The target is a PPPDE domain-containing protein from Eurotiomycetidae, shown here as a sequence that may be one domain of the full protein: MPPTVKLHVAIYRSGVYKHWSLFVEGATDSEKIILHAVGYSTRYRFEMQNSNARQSKSLVELVYLCDVPAFKVEAIKDTAKNAVIHNEFAGYNCQDYVLELLDDLEAEGIIDRGDATYAANKASVKGKQEGLA

The binder is a nanobody, and this is the sequence it started from: EVQLVESGGGLVQPGGSLRLSCAASGYTLSLYIVGWYRQAPGKGREFVAAILSTGSTKYADSVKGRFTISRDNSKNTVYLQMNSLRAEDTAVYYCAAKHARTGGPLYWGQGTQVTVSS

Computed backbone of the complex, before any changes:
């Protein structure tokens, strides 16, 4: 069996809206990675951190998405780094970044968008999105 | 290059409604972030509303509760429904689009005039 890592959306208590990240959970501390957009409206930037979301004092929830082969972790990092951040649209935030990153990972074939468990988990995450008019 | 055509502007009384349309030919707008901006005489261009490729909608505080952005994929068109119009909504309204996945510059339409006047 090839080794795998778990993908989660990590949801953190923050200001008016909760902060979201994609949490890549490998077996060791060095294999635990946070991918997110940080900042505020019109001033977001990509950040990657070697960090365990489960140890964050502000963590509200981890929403499991799927397992992916461990050898795809570098491709996940590259996709997250290259994901487009839309600072020209006021109200664009870290939750939008995470949802668009999931779409990018599906388009790259890293995530199987046809998997029913993943699809249900993604729908649950999307239902938690805040700030929708 | 994406070409955008706005329509639906006009003269309307305060409290009235208008619906703006933004259409593109040859391009699938659901793959784009599509937004509306406006510019009143002597002022800078101001963000109004956007709809993301994910379906998420965003609004400037000044229009929340009054304006609604939506997308009709069968017509490849994005709409801005403007209700409870006020004199300060008078401006040229521009549709703008950016490919959600590949990015690049915003592509702009030519604008449509909205005038709210007694």

Both the structures and the outcomes below were computed by a structure prediction model; no assay has measured any of this binding. Residues are numbered sequentially along each chain, not by an antibody scheme.

The first round made A50R + A100G on the starting design, which was the incumbent. The pair was predicted to bind far worse, so the start was kept. A50, in CDR2, had packed against the target's F89, while A100, in CDR3, had made a backbone hydrogen bond to the target's H86. The model gave the variant no reliable pose, so its new contacts can't be read. A long, charged arginine probably suits the space beside an aromatic ring less well than a small alanine, but the two substitutions were never separated.

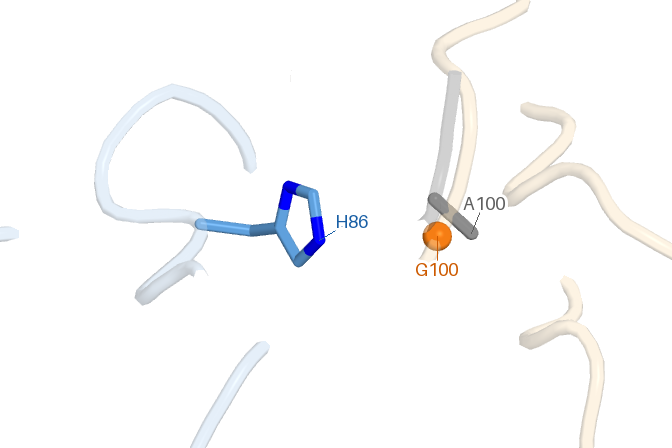
A100G in close-up, with the old side chain in gray, the new one in orange and the target's H86 in blue. Throughout, dashed lines are the polar contacts of just the one model drawn; a bond that most other predictions lack is treated as absent in the text.

The second round tried L52F in CDR2. Predicted affinity rose, and L52F became part of the incumbent. The leucine had packed on D96, an acidic residue in a target helix. The phenylalanine packed instead on Y92, in a target loop, and the binder's K98 now also lay against F89. An aromatic side chain probably makes a better partner for Y92 than leucine made for D96.

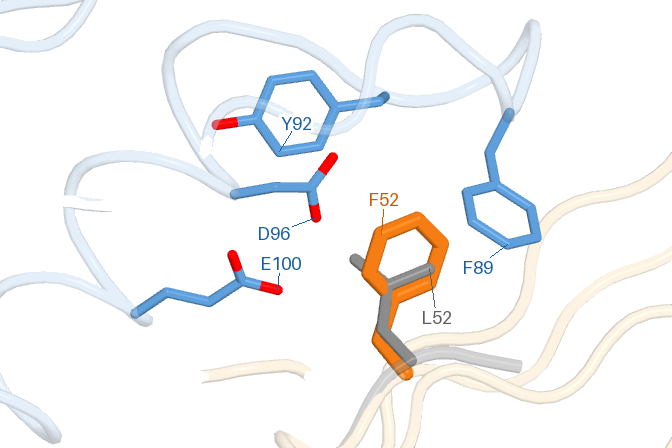
L52F in close-up, with the target's F89, Y92, D96 and E100.

Next came K58R, also in CDR2. The calculation put it level with the incumbent, which stayed in place. K58 had formed a salt bridge with D96, a side-chain hydrogen bond to the backbone of G91, and packing against G91. R58 kept all of these and added hydrogen bonds to N93 and the backbone of E130, while the neighboring T57 bonded to the backbone of L132. The longer contact list brought no predicted gain; what the two residues share is a positive charge facing D96, and that may be what counts here.

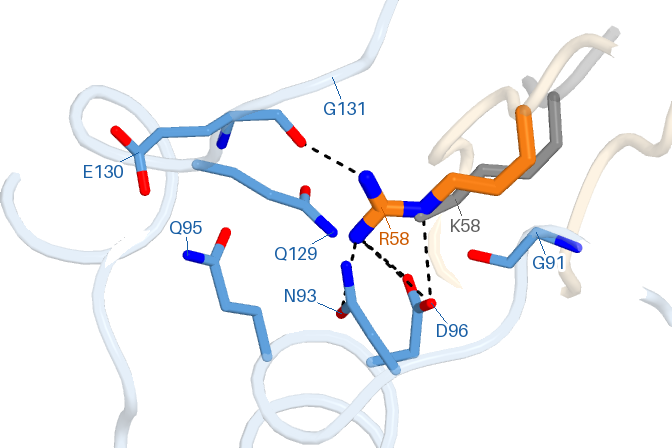
K58R in close-up, with the target's G91, N93, Q95, D96, Q129, E130 and G131.

The fourth round returned to that position with K58E + G103A. The modelled interaction became far weaker, and the incumbent was retained. No dependable pose came back, so the comparison rests on what was there before: K58 held D96 and G91, whereas G103, in CDR3, made only marginal contact with the target's V84. Glutamate would set a negative charge near the negative D96, a likely source of repulsion, though the pairing leaves some doubt about the share owed to G103A.

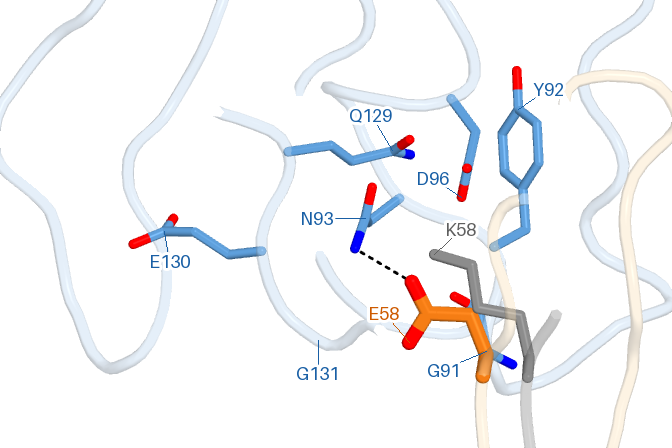
K58E in close-up, with the target's G91, Y92, N93, D96, Q129, E130 and G131.

In the following round the substitution was Y59L, at the end of CDR2. It was superior by a large margin in the score and joined L52F in the incumbent. Both the tyrosine and the leucine packed on A133, near the end of the target chain. With leucine in place, the neighboring T57 also formed a backbone-to-backbone hydrogen bond with A133. A smaller, purely aliphatic side chain may suit the small alanine better and let the two chains settle closer together.

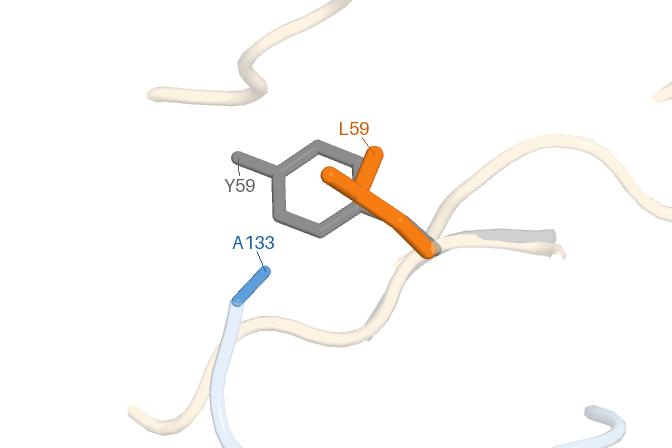
Y59L in close-up, with the target's A133.

Round six tested S56A in CDR2. Predicted affinity was essentially unchanged, and the incumbent kept its serine. S56 had made a hydrogen bond to Q129, in a target loop. Alanine can't make that bond with its side chain, and it had only slight contact with D96, Q129 and L132; the framework residue F47 also stopped packing on F89. That these losses cost nothing in the ranking suggests the serine's bond to Q129 contributes little.

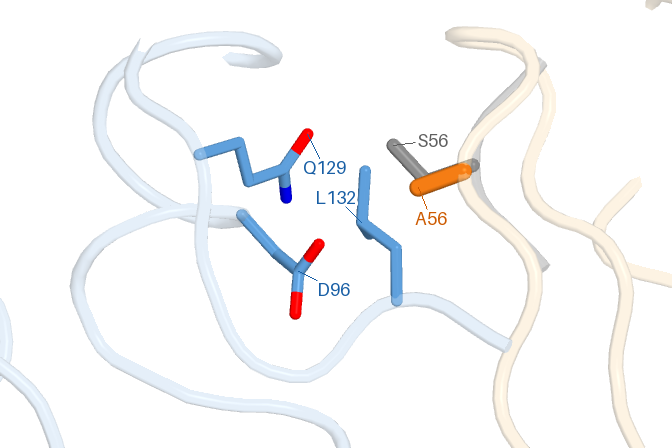
S56A in close-up, with the target's D96, Q129 and L132.

The next round paired K98H + L106R, both in CDR3. The calculation strongly disfavored the pair, and it was dropped. K98 had been busy: a salt bridge with E88, hydrogen bonds to H86 and the backbone of I85, and packing on H86, E88 and F89. H98 kept only a hydrogen bond to E88 and packing on F89. L106 had packed on E88 and F89, but R106 hardly met either. Y37 also lost its bond to the backbone of E88. Losing a firm positive charge at 98 and a greasy side chain at 106 could each have hurt, and this round can't divide the blame.

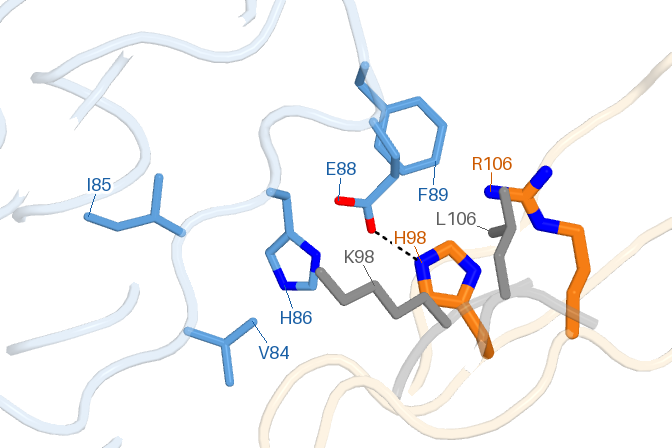
K98H and L106R in close-up, with the target's V84, I85, H86, E88 and F89.

Round eight combined I33Y, in CDR1, with K98R. The pair was inferior by the score, and the incumbent went forward unchanged. Y33 kept the isoleucine's packing on H86 and F89 and added Y92. R98 kept the salt bridge with E88 and the packing on H86 and E88, but lost both of the lysine's hydrogen bonds and its contact with F89. The arginine's poorer set of contacts may explain the drop, although the bulkier tyrosine can't be cleared.

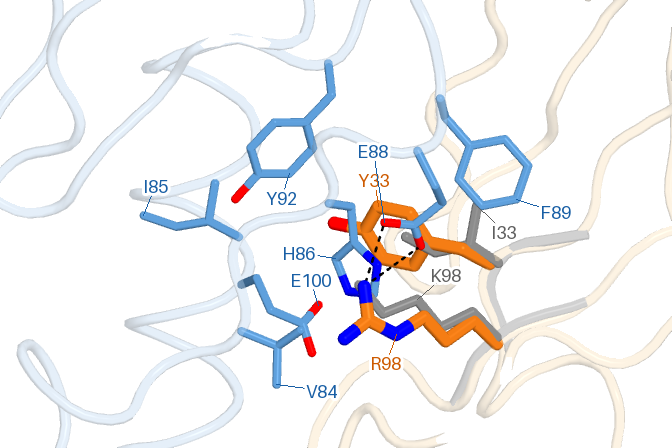
I33Y and K98R in close-up, with the target's V84, I85, H86, E88, F89, Y92 and E100.

The ninth round made T57I in CDR2. It was predicted to bind worse, so the threonine stayed. The backbone-to-backbone hydrogen bond with A133 survived, and the isoleucine side chain even gained packing on the same residue. Nothing in these contacts accounts for the decline. It is a useful warning that an extra greasy contact is not always a predicted improvement.

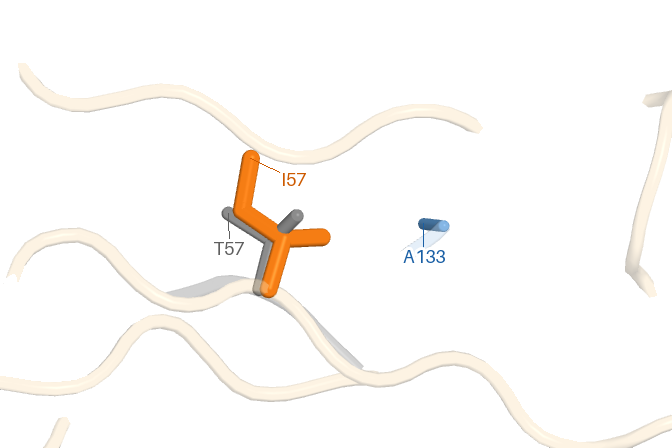
T57I in close-up, with the target's A133.

Then came I33V + K98E. Predicted affinity fell steeply, and neither substitution was carried forward. The incumbent's I33 packed on H86 and F89, and its K98 paired with E88; the variant had no trustworthy pose to set against them. The I33V change is mild, a slightly smaller aliphatic side chain. K98E reverses the charge opposite E88 and so probably did more of the damage, though the round doesn't prove it.

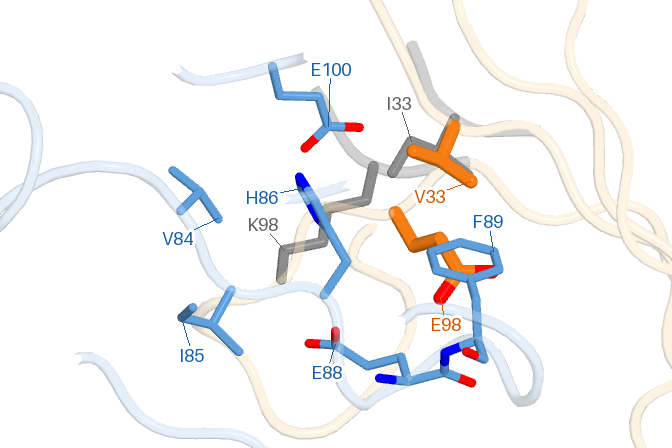
I33V and K98E in close-up, with the variant laid onto the earlier design's pose and the target's V84, I85, H86, E88, F89 and E100 shown.

The next substitutions were K98Y + H99Q, side by side in CDR3. The modelled interaction was much weaker, and the incumbent held. Again there was no pose firm enough to interpret. H99 had hardly touched H86, so it had little visible contact to lose, whereas K98 had its salt bridge and hydrogen bonds. Tyrosine is aromatic but carries no positive charge to offer E88, which is a reasonable, if unisolated, explanation.

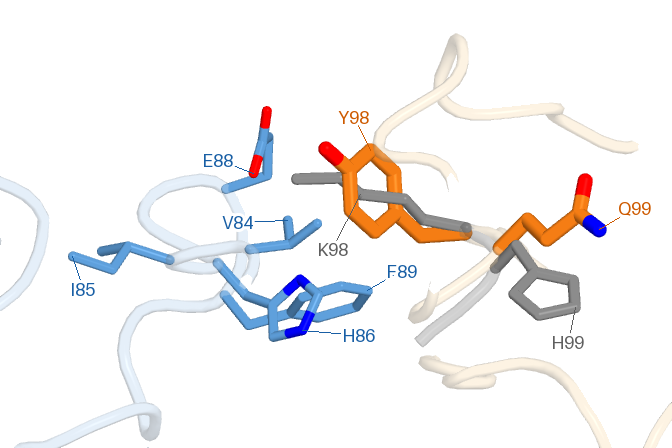
K98Y and H99Q in close-up, with the target's V84, I85, H86, E88 and F89.

Round twelve joined L31D, in CDR1, to L59V, in CDR2. The pair was favored by the calculation, and both substitutions entered the incumbent. Position 31 had no steady contact with the target before or after. At position 59, valine packed on A133 just as leucine had. The contacts therefore don't show where the gain came from. Valine is evidently tolerated beside A133, and replacing an unused greasy residue with a charged one may have helped, but neither effect was tested alone.

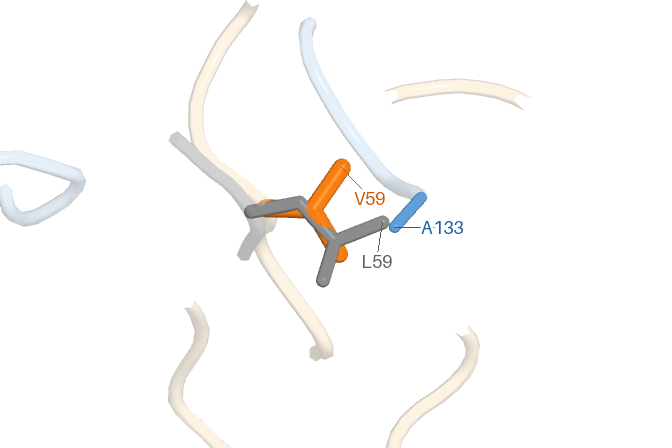
L59V in close-up, with the target's A133.

K58S followed, this time with no companion. It was predicted to bind far worse, and the lysine was kept. The salt bridge with D96 vanished, along with the packing on G91 and L132; S58 managed only a side-chain hydrogen bond to the backbone of A90. F52 gained packing on F89 and G91, and S53 bonded to E100, but Y37 lost its bond to the backbone of E88 and S56 its bond to Q129. A short, neutral serine can't replace a long, positive side chain opposite D96, and here the large loss belongs to position 58 alone.

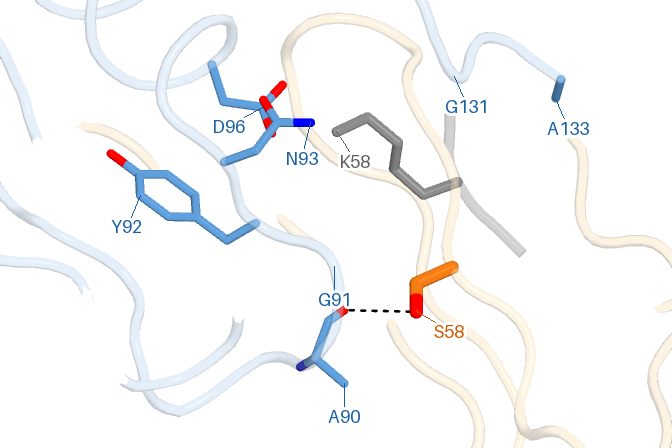
K58S in close-up, with the target's A90, G91, Y92, N93, D96, G131 and A133.

The next round changed F52Y, revisiting the phenylalanine in CDR2. The score ranked it below the incumbent, so F52 remained. Y52 still packed on Y92, and added packing on D96 and a side-chain hydrogen bond to the backbone of Y92. Meanwhile K98 lost its hydrogen bond to H86. The added hydroxyl may have cost more than its new bond returned, perhaps by disturbing neighbors, but the contacts only hint at this.

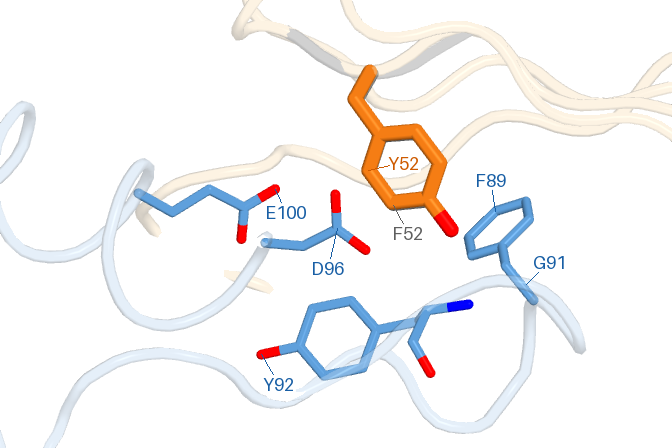
F52Y in close-up, with the target's F89, G91, Y92, D96 and E100.

Round fifteen brought R101Y + G103K, both in CDR3. Predicted affinity improved, and the pair was adopted. R101 had formed salt bridges with D104 and E108 and packed on D104. Y101 gave those up, packing instead on E100 and D103 with a hydrogen bond to D103. K103 made only glancing contact with N82 and V84, while Y37 gained packing on F89. Tyrosine can combine packing with a polar bond on this acidic helix, and the added lysine charge may suit the acidic surroundings; which mattered more is unresolved.

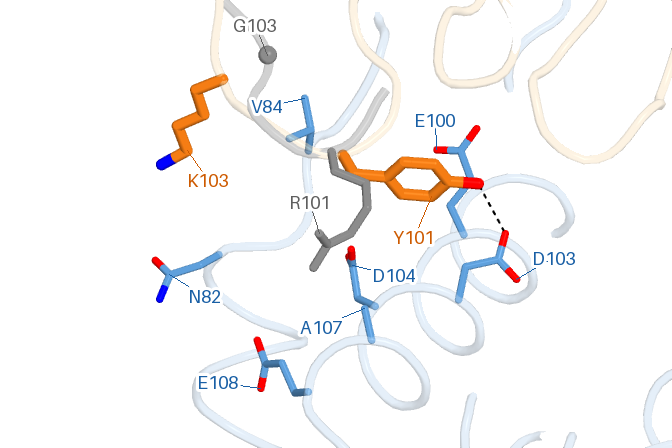
R101Y and G103K in close-up, with the target's N82, V84, E100, D103, D104, A107 and E108.

After that came A100S + L106N, again in CDR3. The calculation put the pair far below the incumbent, and it was rejected. S100 preserved the backbone hydrogen bond to H86. L106 had packed on E88 and F89, while N106 had only a faint contact with E88. Y37 also lost its bond to the backbone of E88, and K98 its bond to H86. Swapping a greasy side chain for a polar one beside F89 is the likelier cause, though A100S was never tried alone.

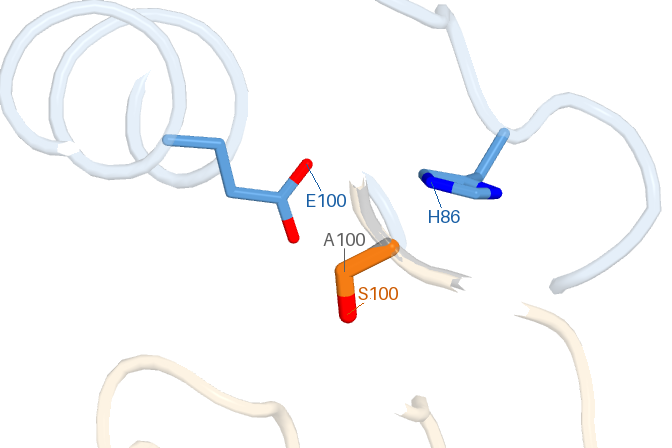
A100S in close-up, with the target's H86 and E100.

The last round was T54I in CDR2. It was predicted to bind worse, and the threonine was retained. I54 kept the backbone hydrogen bond to K126 and the packing on L99, and added E100. A50 gained packing on F89 and S56 a bond to D96, while Y37 lost its packing on F89. The gains outnumber the losses, so the contacts don't explain the result.

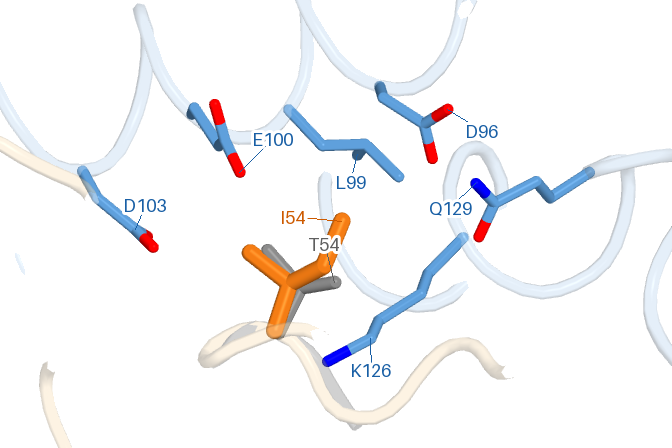
T54I in close-up, with the target's D96, L99, E100, D103, K126 and Q129.

The best design was therefore the incumbent from round fifteen, carrying L31D + L52F + Y59V + R101Y + G103K relative to the start. It was predicted to bind far better than the starting design, with a confidently modelled interface: EVQLVESGGGLVQPGGSLRLSCAASGYTLSDYIVGWYRQAPGKGREFVAAIFSTGSTKVADSVKGRFTISRDNSKNTVYLQMNSLRAEDTAVYYCAAKHAYTKGPLYWGQGTQVTVSS

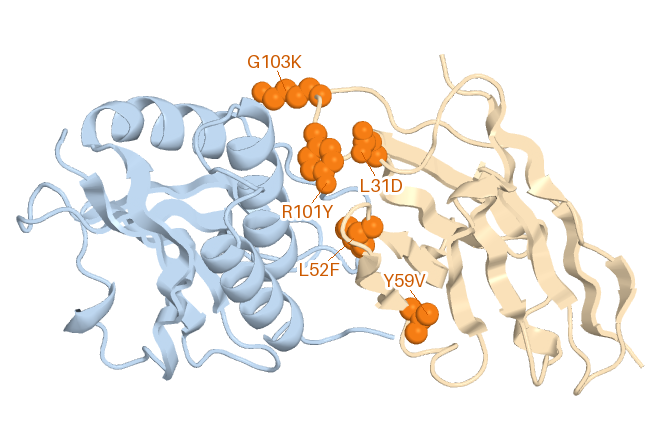
The whole final complex, with the target in pale blue, the binder in pale orange, and the side chains that differ from the start as orange spheres.

For this target, the predictions favor a binder that answers acidic residues with positive charge and the F89 and Y92 loop with greasy or aromatic side chains. The clearest case is position 58, which needs a long, positive side chain opposite D96: lysine and arginine ranked alike, and serine alone was very costly. Position 98 seems to want lysine opposite E88 and H86, since every replacement ranked lower, though each came with a second substitution. Position 52 favors phenylalanine against Y92, over both leucine and tyrosine. Position 59 favors a modest aliphatic residue beside A133, with leucine clearly ahead of tyrosine and valine acceptable.

Position 106 probably needs to stay greasy against E88 and F89, and I33 is best left alone, but both rest on paired substitutions. Tyrosine at 101 looks promising near D103, with the same reservation. Threonine is preferred at 54 and 57 even though isoleucine packs well at both, while position 56 tolerates alanine. The things to avoid are negative charge facing D96 or E88, polar or charged replacements for L106, and the assumption that a longer list of contacts means a stronger predicted interaction.